Engineer: A proline juts from one end of a mostly helical site on our target, a HAD-IA family hydrolase from a Dehalococcoidia bacterium. The binder is a nanobody.

Target sequence: MIKAVIFDWFSTLAHYDPPREQLQAQVLRELGFNVTLTSLQRALVLADRDLYAEFAELSLEDQPPEERVKTFIRHQRGIMAKAGINADMVLAEKAIARLRELDAGRRFALYDDVIPTVRMLKERSLTTGLLTNIRRGIHEICQELGLGLYLDFVISPAEAGADKPDPAIFQFALERGEVEAGEAIYVGDQYLQDIVGAKKAGIKPILIDRFDVSPEFTDAPRILSLTEVITHLD

Starting nanobody: QVQLVESGGGLVQAGGSLRLSCAASGSIAGALFMGWYRQAPGKQRELVAAIYLGDDIKYADSVKGRFTLSRDNAKNTVYLQMNSLKPEDTAVYYCNVGGLTNYWGQGTQVTVSS

This is the structural model for those sequences.
């Protein structure tokens, strides 16, 4: 029945090294706040969802630079609020500025469950793919991380002429994978771009919720690790 | 408390070049917005070029391909290289470093003669 598994990139297959919550913790502690890595992991997931919901209404690319800066300061304020810190925009600006100072040489790393999972899917003769809104360098990054050997295709907006959640990018991926929408599963971490986007294209979505932030989520199957994908292939 | 000092303005013939510099009194490594605006007599101030959110650069359509914005974090300085200058580029050029709190330089006059 299922012949393909298509993955999102960030927070599904890859994260930054060092992890975002570690840099947030360092900066917020420098500013005098008592925070935990667990609280920041949750805060980042929730604040990112709010940001992407805002962008579903307006393209970020259409905002003037000064308005984009304010949007990212509000996002940082949201992270702080979700972590229990009542910050104004000025304090959030200090935090994001300090984060930018520390963000030298940051790289992607794969989650530990990625290679074992994609290897197992290939052993079952399933088609595997990556579908991302990242516009530059994703093919090179996959090769560097050793993931390219396990992916049958990698789709970016440059190739598809569209971004998630537009059904066109999902349709482009189905054509490249030579599968019908009902034969594919899409795994991602964002509600609007991934879950709603896949549904609009007729693809069965799975939410990956690595930090167990959304135990009440019922709009699609929810997994905590990629090793659980195997339970959804039937 | 960031002070900005612009330099490099002056009089130049059409087709010529100038390099504007904006020296900041403090570190610009964490700055979220750094850029140049210009204002011609009787006109509204307009964005010329900006570096924002670290490494994103935006140019006004009227200067694309002719102007290049850059920075040197070690010197806390932002540069605007202006090539192929036109009389329409005549304006006072202002350096701006900010986000929520905006710091402005005093401005430097650029005059392009035909």
């Amino acid at each position: 029945m299922i012949k393909a598994v298509i993955f999102d990139w960030f927070s599904t297959l890859a994260h930054y090294d060092p992890p975002r919550e570690q840099l947030q913790a360092q900066v917020l502690r420098e500013l005098g706040f008592n925070v935990t890595l667990t609280s920041l992991q949750r805060a980042l997931v929730l604040a990112d969802r709010d940001l992407y919901a805002e962008f579903a209404e307006l393209s970020l690319e259409d905002q003037p630079p000064e308005e984009r800066v304010k949007t990212f300061i509000r996002h940082q304020r949201g992270i702080m609020a979700k972590a229990g810190i009542n910050a104004d925009m000025v304090l959030a600006e200090k935090a994001i500025a300090r984060l930018r100072e520390l963000d030298a040489g940051r790289r992607f790393a794969l989650y530990d469950d990625v290679i074992p999972t994609v290897r197992m899917l290939k052993e079952r003769s399933l088609t595997t793919g990556l579908l991302t809104n990242i516009r530059r360098g994703i093919h090179e990054i996959c090769q560097e991380l050793g993931l390219g050997l396990y992916l049958d295709f990698v789709i970016s907006p440059a190739e598809a002429g569209a971004d998630k959640p537009d059904p066109a990018i999902f349709q482009f991926a189905l054509e490249r994978g030579e599968v019908e929408a009902g034969e594919a599963i899409y795994v991602g971490d964002q509600y609007l771009q991934d879950i709603v986007g896949a549904k609009k294209a007729g693809i069965k979505p799975i939410l990956i919720d690595r930090f167990d932030v959304s135990p009440e989520f019922t709009d699609a199957p929810r997994i905590l690790s990629l090793t659980e994908v195997i339970t959804h292939l039937d | 408390q960031v002070q900005l000092v612009e330099s490099g303005g002056g009089l130049v013939q059409a087709g010529g070049s100038l390099r504007l510099s904006c020296a900041a009194s403090g570190s610009i490594a964490g700055a979220l917005f750094m850029g140049w605006y210009r204002q011609a007599p009787g006109k509204q101030r307009e964005l010329v070029a900006a570096i924002y959110l670290g490494d994103d650069i935006k140019y006004a359509d009227s200067v694309k391909g002719r102007f290049t914005l850059s920075r040197d974090n070690a010197k806390n300085t932002v540069y605007l290289q202006m090539n192929s200058l036109k009389p329409e580029d005549t304006a006072v050029y202002y350096c701006n470093v900010g986000g929520l709190t905006n710091y402005w330089g005093q401005g430097t006059q650029v005059t392009v003669s035909s």

How do they meet?

Analyst: Every structure and every effect on binding here is a computed prediction, not a measurement. Numbering runs sequentially along each chain, with no antibody scheme. The binder's F33, L47, Y52 and K58 surround the target's P65. L32 in CDR1 lies against the target's V69, I73, I96 and R100, L53 in CDR2 against its R68, V69 and F72, and L100 in CDR3 against its I73, M89 and E93.

Engineer: What does L32V/Y52N/G99R do to the nanobody?

Analyst: It is predicted to be severely damaging relative to the start. The edits shrink two contacting side chains and put arginine where glycine grazes the target's V69 and E93. No reliable pose emerges, and no single edit can be blamed.

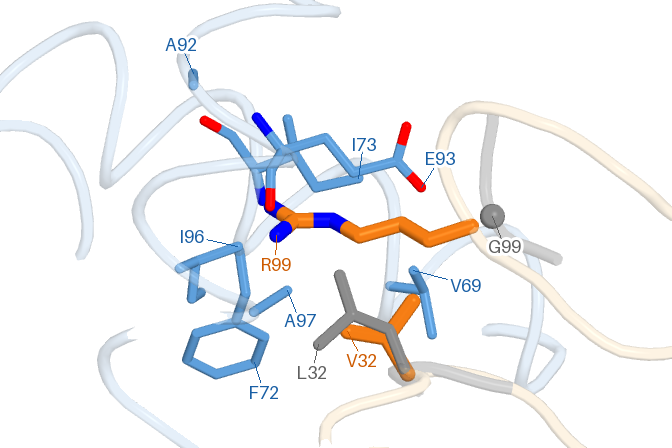
L32V/G99R laid onto the earlier pose, with old side chains in gray, new ones in orange and target residues including V69, I73, E93 and I96 in blue. In every panel, a dashed line is a polar contact in that particular model; some don't hold up in repeat predictions, and the text doesn't count them.

Engineer: And G99M alone?

Analyst: That too is predicted to be severely damaging. With methionine replacing this CDR3 glycine, the binder has no dependable placement. There may be little room beside the target's V69 and E93, or the loop may need glycine's backbone freedom.

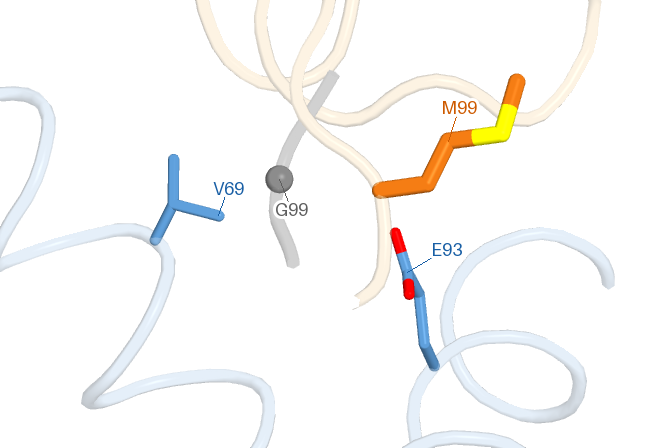
G99M beside the target's V69 and E93.

Engineer: What about Y52I in CDR2?

Analyst: It is predicted to be advantageous, and becomes the best design so far. Isoleucine keeps the target's P65 but gives up R68, which now forms a salt bridge with the binder's D56. The binder's D55 also pairs with target R100, and framework Y37 hydrogen-bonds to target E66, though L53 leaves target V69. Removing the ring may let the binder settle differently.

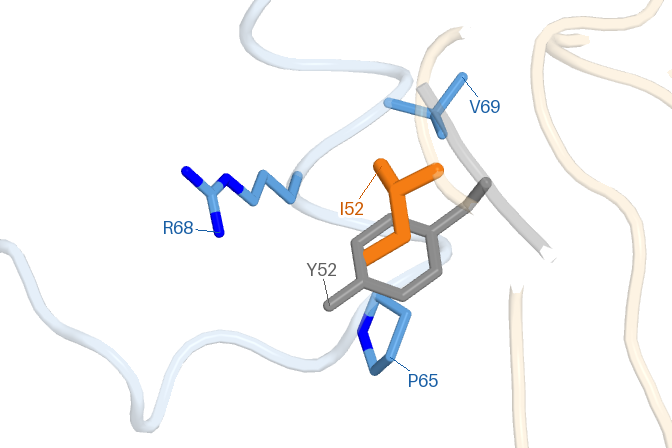
Y52I with the target's P65, R68 and V69.

Engineer: On that design, how does L32F/I52F/L100F fare?

Analyst: It is predicted to be highly damaging. Aliphatic side chains resting on the target's P65, I73, I96 and their neighbors all become rings, and no convincing pose remains. Crowding is plausible, but I cannot say at which position.

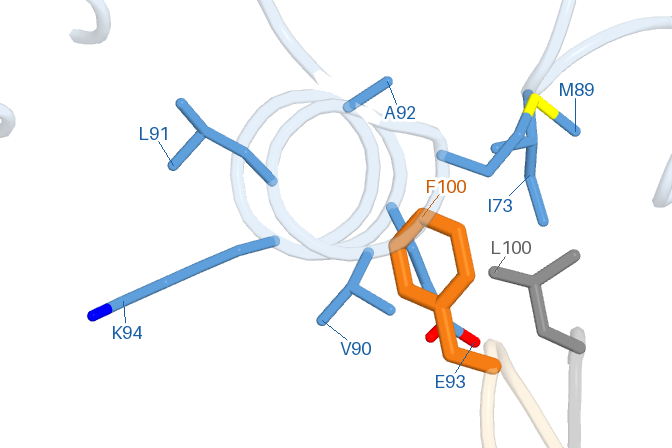
L100F laid onto the earlier pose, near the target's I73, M89, V90 and E93.

Engineer: What happens with A50V/G99I/L100D?

Analyst: The combination is predicted to be severely damaging. The binder's A50 only brushes target P65, and its G99 skims target V69, K70, I73 and E93. Both grow while L100 trades a nonpolar side chain for a charge, and the pose becomes uncertain. Losing the glycine is a suspect, given G99M.

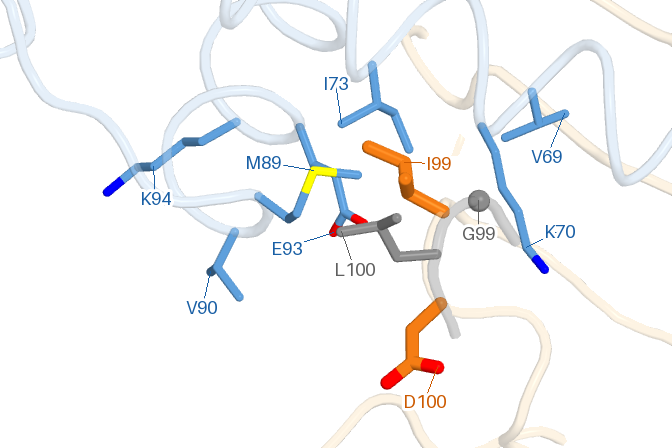
G99I/L100D among the target's V69, K70, I73, M89 and E93.

Engineer: And L100I?

Analyst: It is predicted to be tolerated, about level with the best design so far, and is not carried forward. Like leucine, isoleucine touches the target's I73, M89, V90 and E93 and keeps the backbone hydrogen bond to E93. Elsewhere, gains such as a backbone bond from binder T101 to E93 come with the loss of the binder's D55 salt bridge.

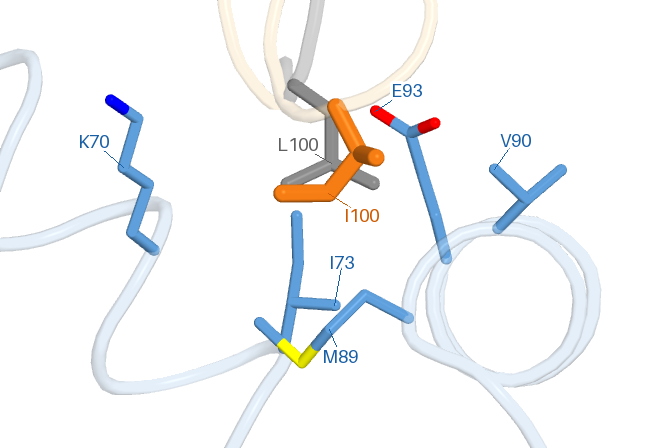
L100I against the target's I73, M89, V90 and E93.

Engineer: How about L32V/I52V/L100D?

Analyst: This design is predicted to be strongly damaging. It shortens the side chains facing the target's I96 and P65 and brings an acid near its E93. Lost packing or repulsion could contribute, but there is no trustworthy pose to check.

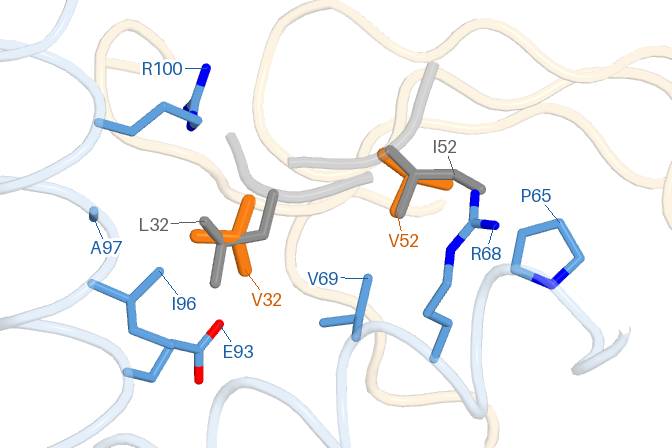
L32V/I52V with the target's P65, V69, I96 and A97.

Engineer: What does F33R do in CDR1?

Analyst: It is predicted to be severely damaging. Phenylalanine covers the target's P65, E66 and V69, whereas the arginine variant cannot be placed with confidence. The patch seems to suit a nonpolar ring better than a flexible cation, despite the nearby glutamate.

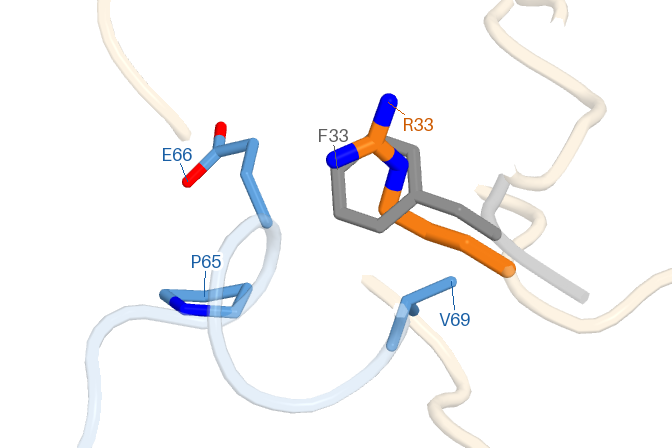
F33R beside the target's P65, E66 and V69.

Engineer: And D55L in CDR2?

Analyst: That is predicted to be tolerated, with no real gain, so aspartate stays. The salt bridge to target R100 gives way to a glancing touch, and the one between binder D56 and target R68 goes too. These pairs apparently add little, as is common when water competes for the charges.

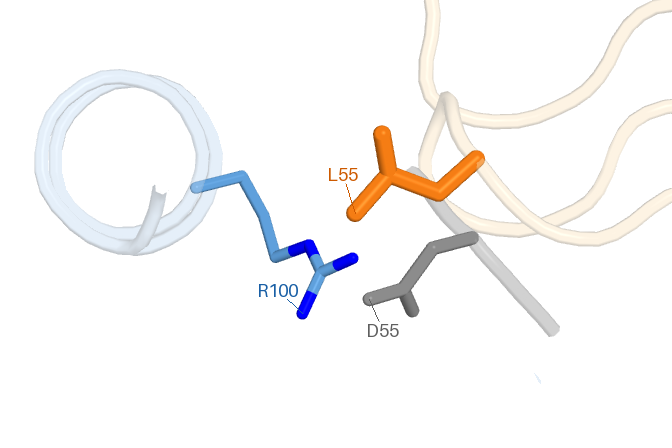
D55L near the target's R100.

Engineer: What about its neighbor, G54F?

Analyst: G54F is predicted to be advantageous, and joins Y52I in the best design so far. Glycine makes no lasting contact, while phenylalanine reaches the target's I96, L99, R100, D103 and R106. The binder's I52 and L53 also gain target V69. Burying more nonpolar surface probably outweighs a new approach of like charges, framework R71 and target R100.

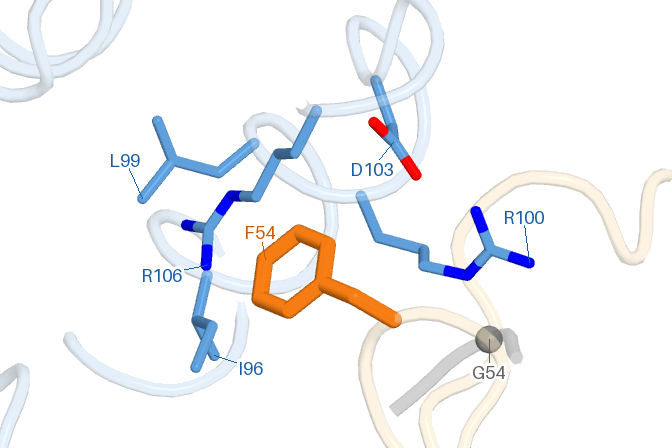
G54F with the target's I96, L99, R100, D103 and R106.

Engineer: From there, what does F33D do?

Analyst: It is predicted to be highly damaging. Aspartate keeps the target's V69 and forms a salt bridge with R68, but loses P65 and E66. The binder's L47 and I52 also leave the proline, although Y37 moves onto it. A new ion pair appears to be poor compensation for the ring.

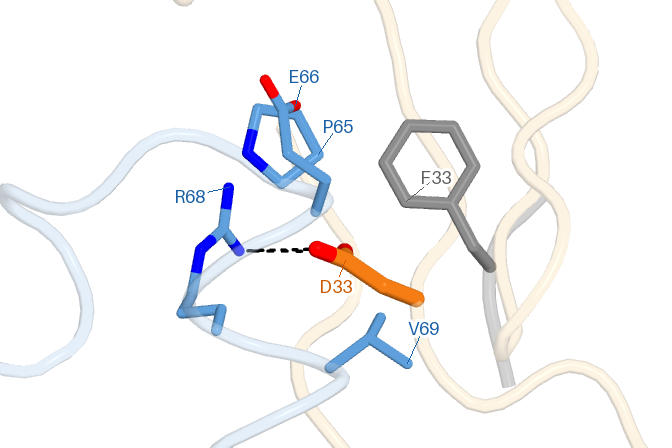
F33D with the target's P65, E66, R68 and V69.

Engineer: And F33N/F54M/L100E?

Analyst: Together they are predicted to be damaging. On the target, the new N33 retains only V69, M54 touches A97 and R100 in place of the ring's broad patch, and E100 retains only M89. Packing thins in every CDR, so the cause cannot be assigned to one edit.

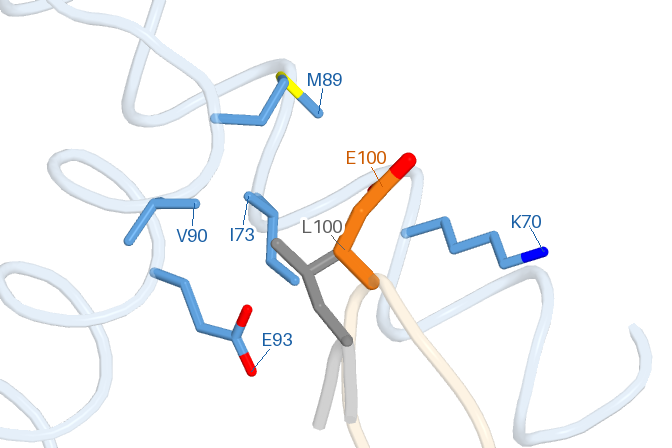
L100E near the target's K70, I73, M89 and E93.

Engineer: How does F54E fare?

Analyst: It is predicted to be severely damaging. Glutamate merely grazes the target's R100 and gives up I96, L99, D103 and R106, while other CDR2 contacts with target V69 and P65 fall away. This suggests that the patch rewards nonpolar bulk more than a charge opposite to its arginines.

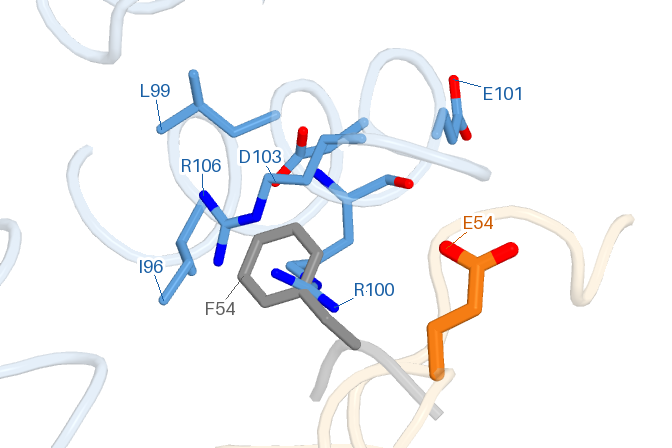
F54E facing the target's I96, L99, R100 and R106.

Engineer: What about I57T?

Analyst: The edit is predicted to be damaging. Neither side chain at this CDR2 position holds a contact with the target, so there is no direct explanation. The effect may be indirect: the binder's F33, L47 and I52 lose contacts around target P65, while its A29, L32 and L53 gain some along the helix bearing target I96.

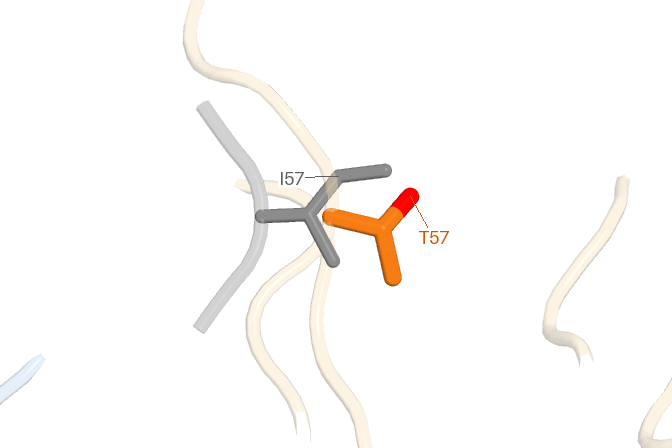
I57T, with no target residue close enough to be drawn.

Engineer: And I52V by itself?

Analyst: It is predicted to be damaging. In the best design so far, isoleucine reaches the target's P65, R68 and V69. Valine keeps only P65, and binder L53 swaps target V69 for I96. Valine is probably too short to span this spot.

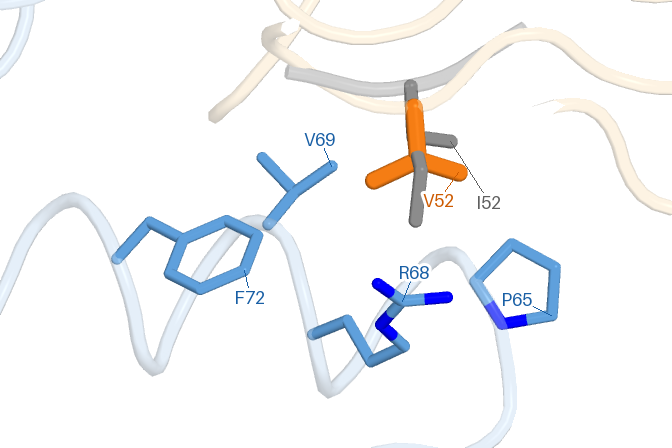
I52V with the target's P65, R68, V69 and F72.

Engineer: What does L53W do?

Analyst: L53W is predicted to be strongly damaging. Leucine sits against the target's R68, V69 and F72, with a backbone hydrogen bond to R100. Tryptophan touches F72, I96 and R100 without that bond, and the binder's F54 loses target L99, R100 and D103. The larger ring seems to compete with its neighbor for space.

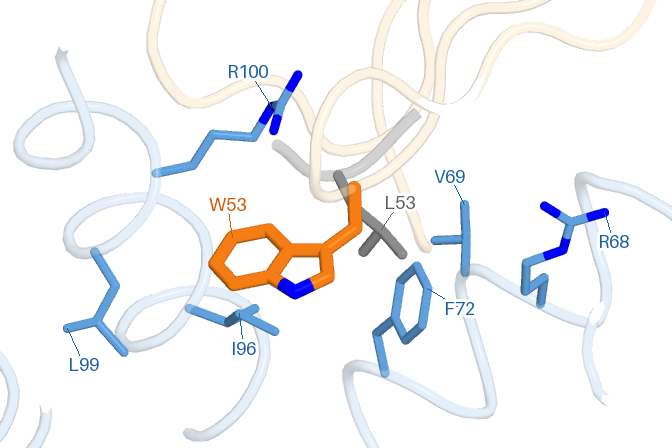
L53W among the target's R68, V69, F72, I96 and R100.

Engineer: How about I52Y/L100E/T101V?

Analyst: This set is predicted to be advantageous and is carried forward. The restored tyrosine touches the target's P65 and V69 but not R68. Binder E100 keeps only target M89 and loses the backbone bond to E93, while position 101 has no stable contact before or after. Elsewhere, binder A29 gains a backbone hydrogen bond to target R100, L32 gains target E93 and A97, and the D55 salt bridge goes. Closer seating of CDR1 may explain the gain, but no edit can take the credit alone.

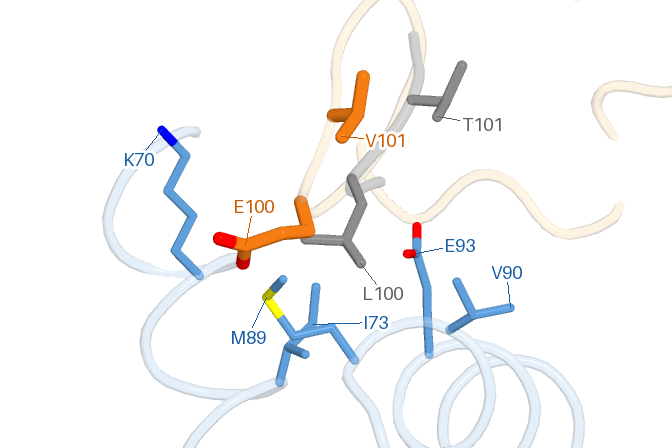
L100E/T101V near the target's K70, I73, M89, V90 and E93.

Engineer: Which design is best overall?

Analyst: That one, with predicted binding far better than the start. It carries G54F/L100E/T101V, and position 52 is back to tyrosine.

Final nanobody: QVQLVESGGGLVQAGGSLRLSCAASGSIAGALFMGWYRQAPGKQRELVAAIYLFDDIKYADSVKGRFTLSRDNAKNTVYLQMNSLKPEDTAVYYCNVGGEVNYWGQGTQVTVSS

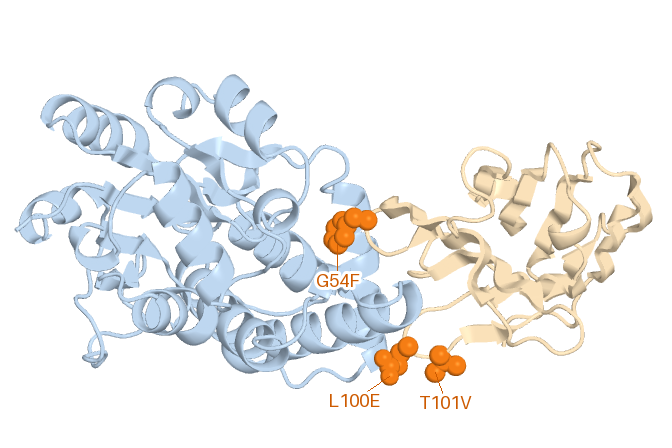
The whole final complex, target in pale blue and binder in pale orange, with the G54F/L100E/T101V side chains as orange spheres.

Engineer: So what does this target want from a binder?

Analyst: The predictions favor nonpolar coverage of its helices by CDR1 and CDR2. Around the target's P65 and V69, they favor phenylalanine at binder position 33 and tyrosine or isoleucine at 52, supported by L47 and K58. The binder's L53 suits target V69 and F72, and its F54 covers target F72, I96, L99 and R100. Binder L32 spans target V69, I73 and I96, though it is never edited alone. Hydrogen bonds complete the interface, from the binder's backbone at A29, A31 and L53 to target R100, and from its Y37 to target E66.

The predictions also favor keeping the binder's G99 and I57, while its position 100 accepts leucine, isoleucine or, alongside other edits, glutamate. They disfavor either charge at 33, an acid at 54, valine at 52 and tryptophan at 53. Salt bridges appear dispensable here, and not worth gaining at the cost of nonpolar packing.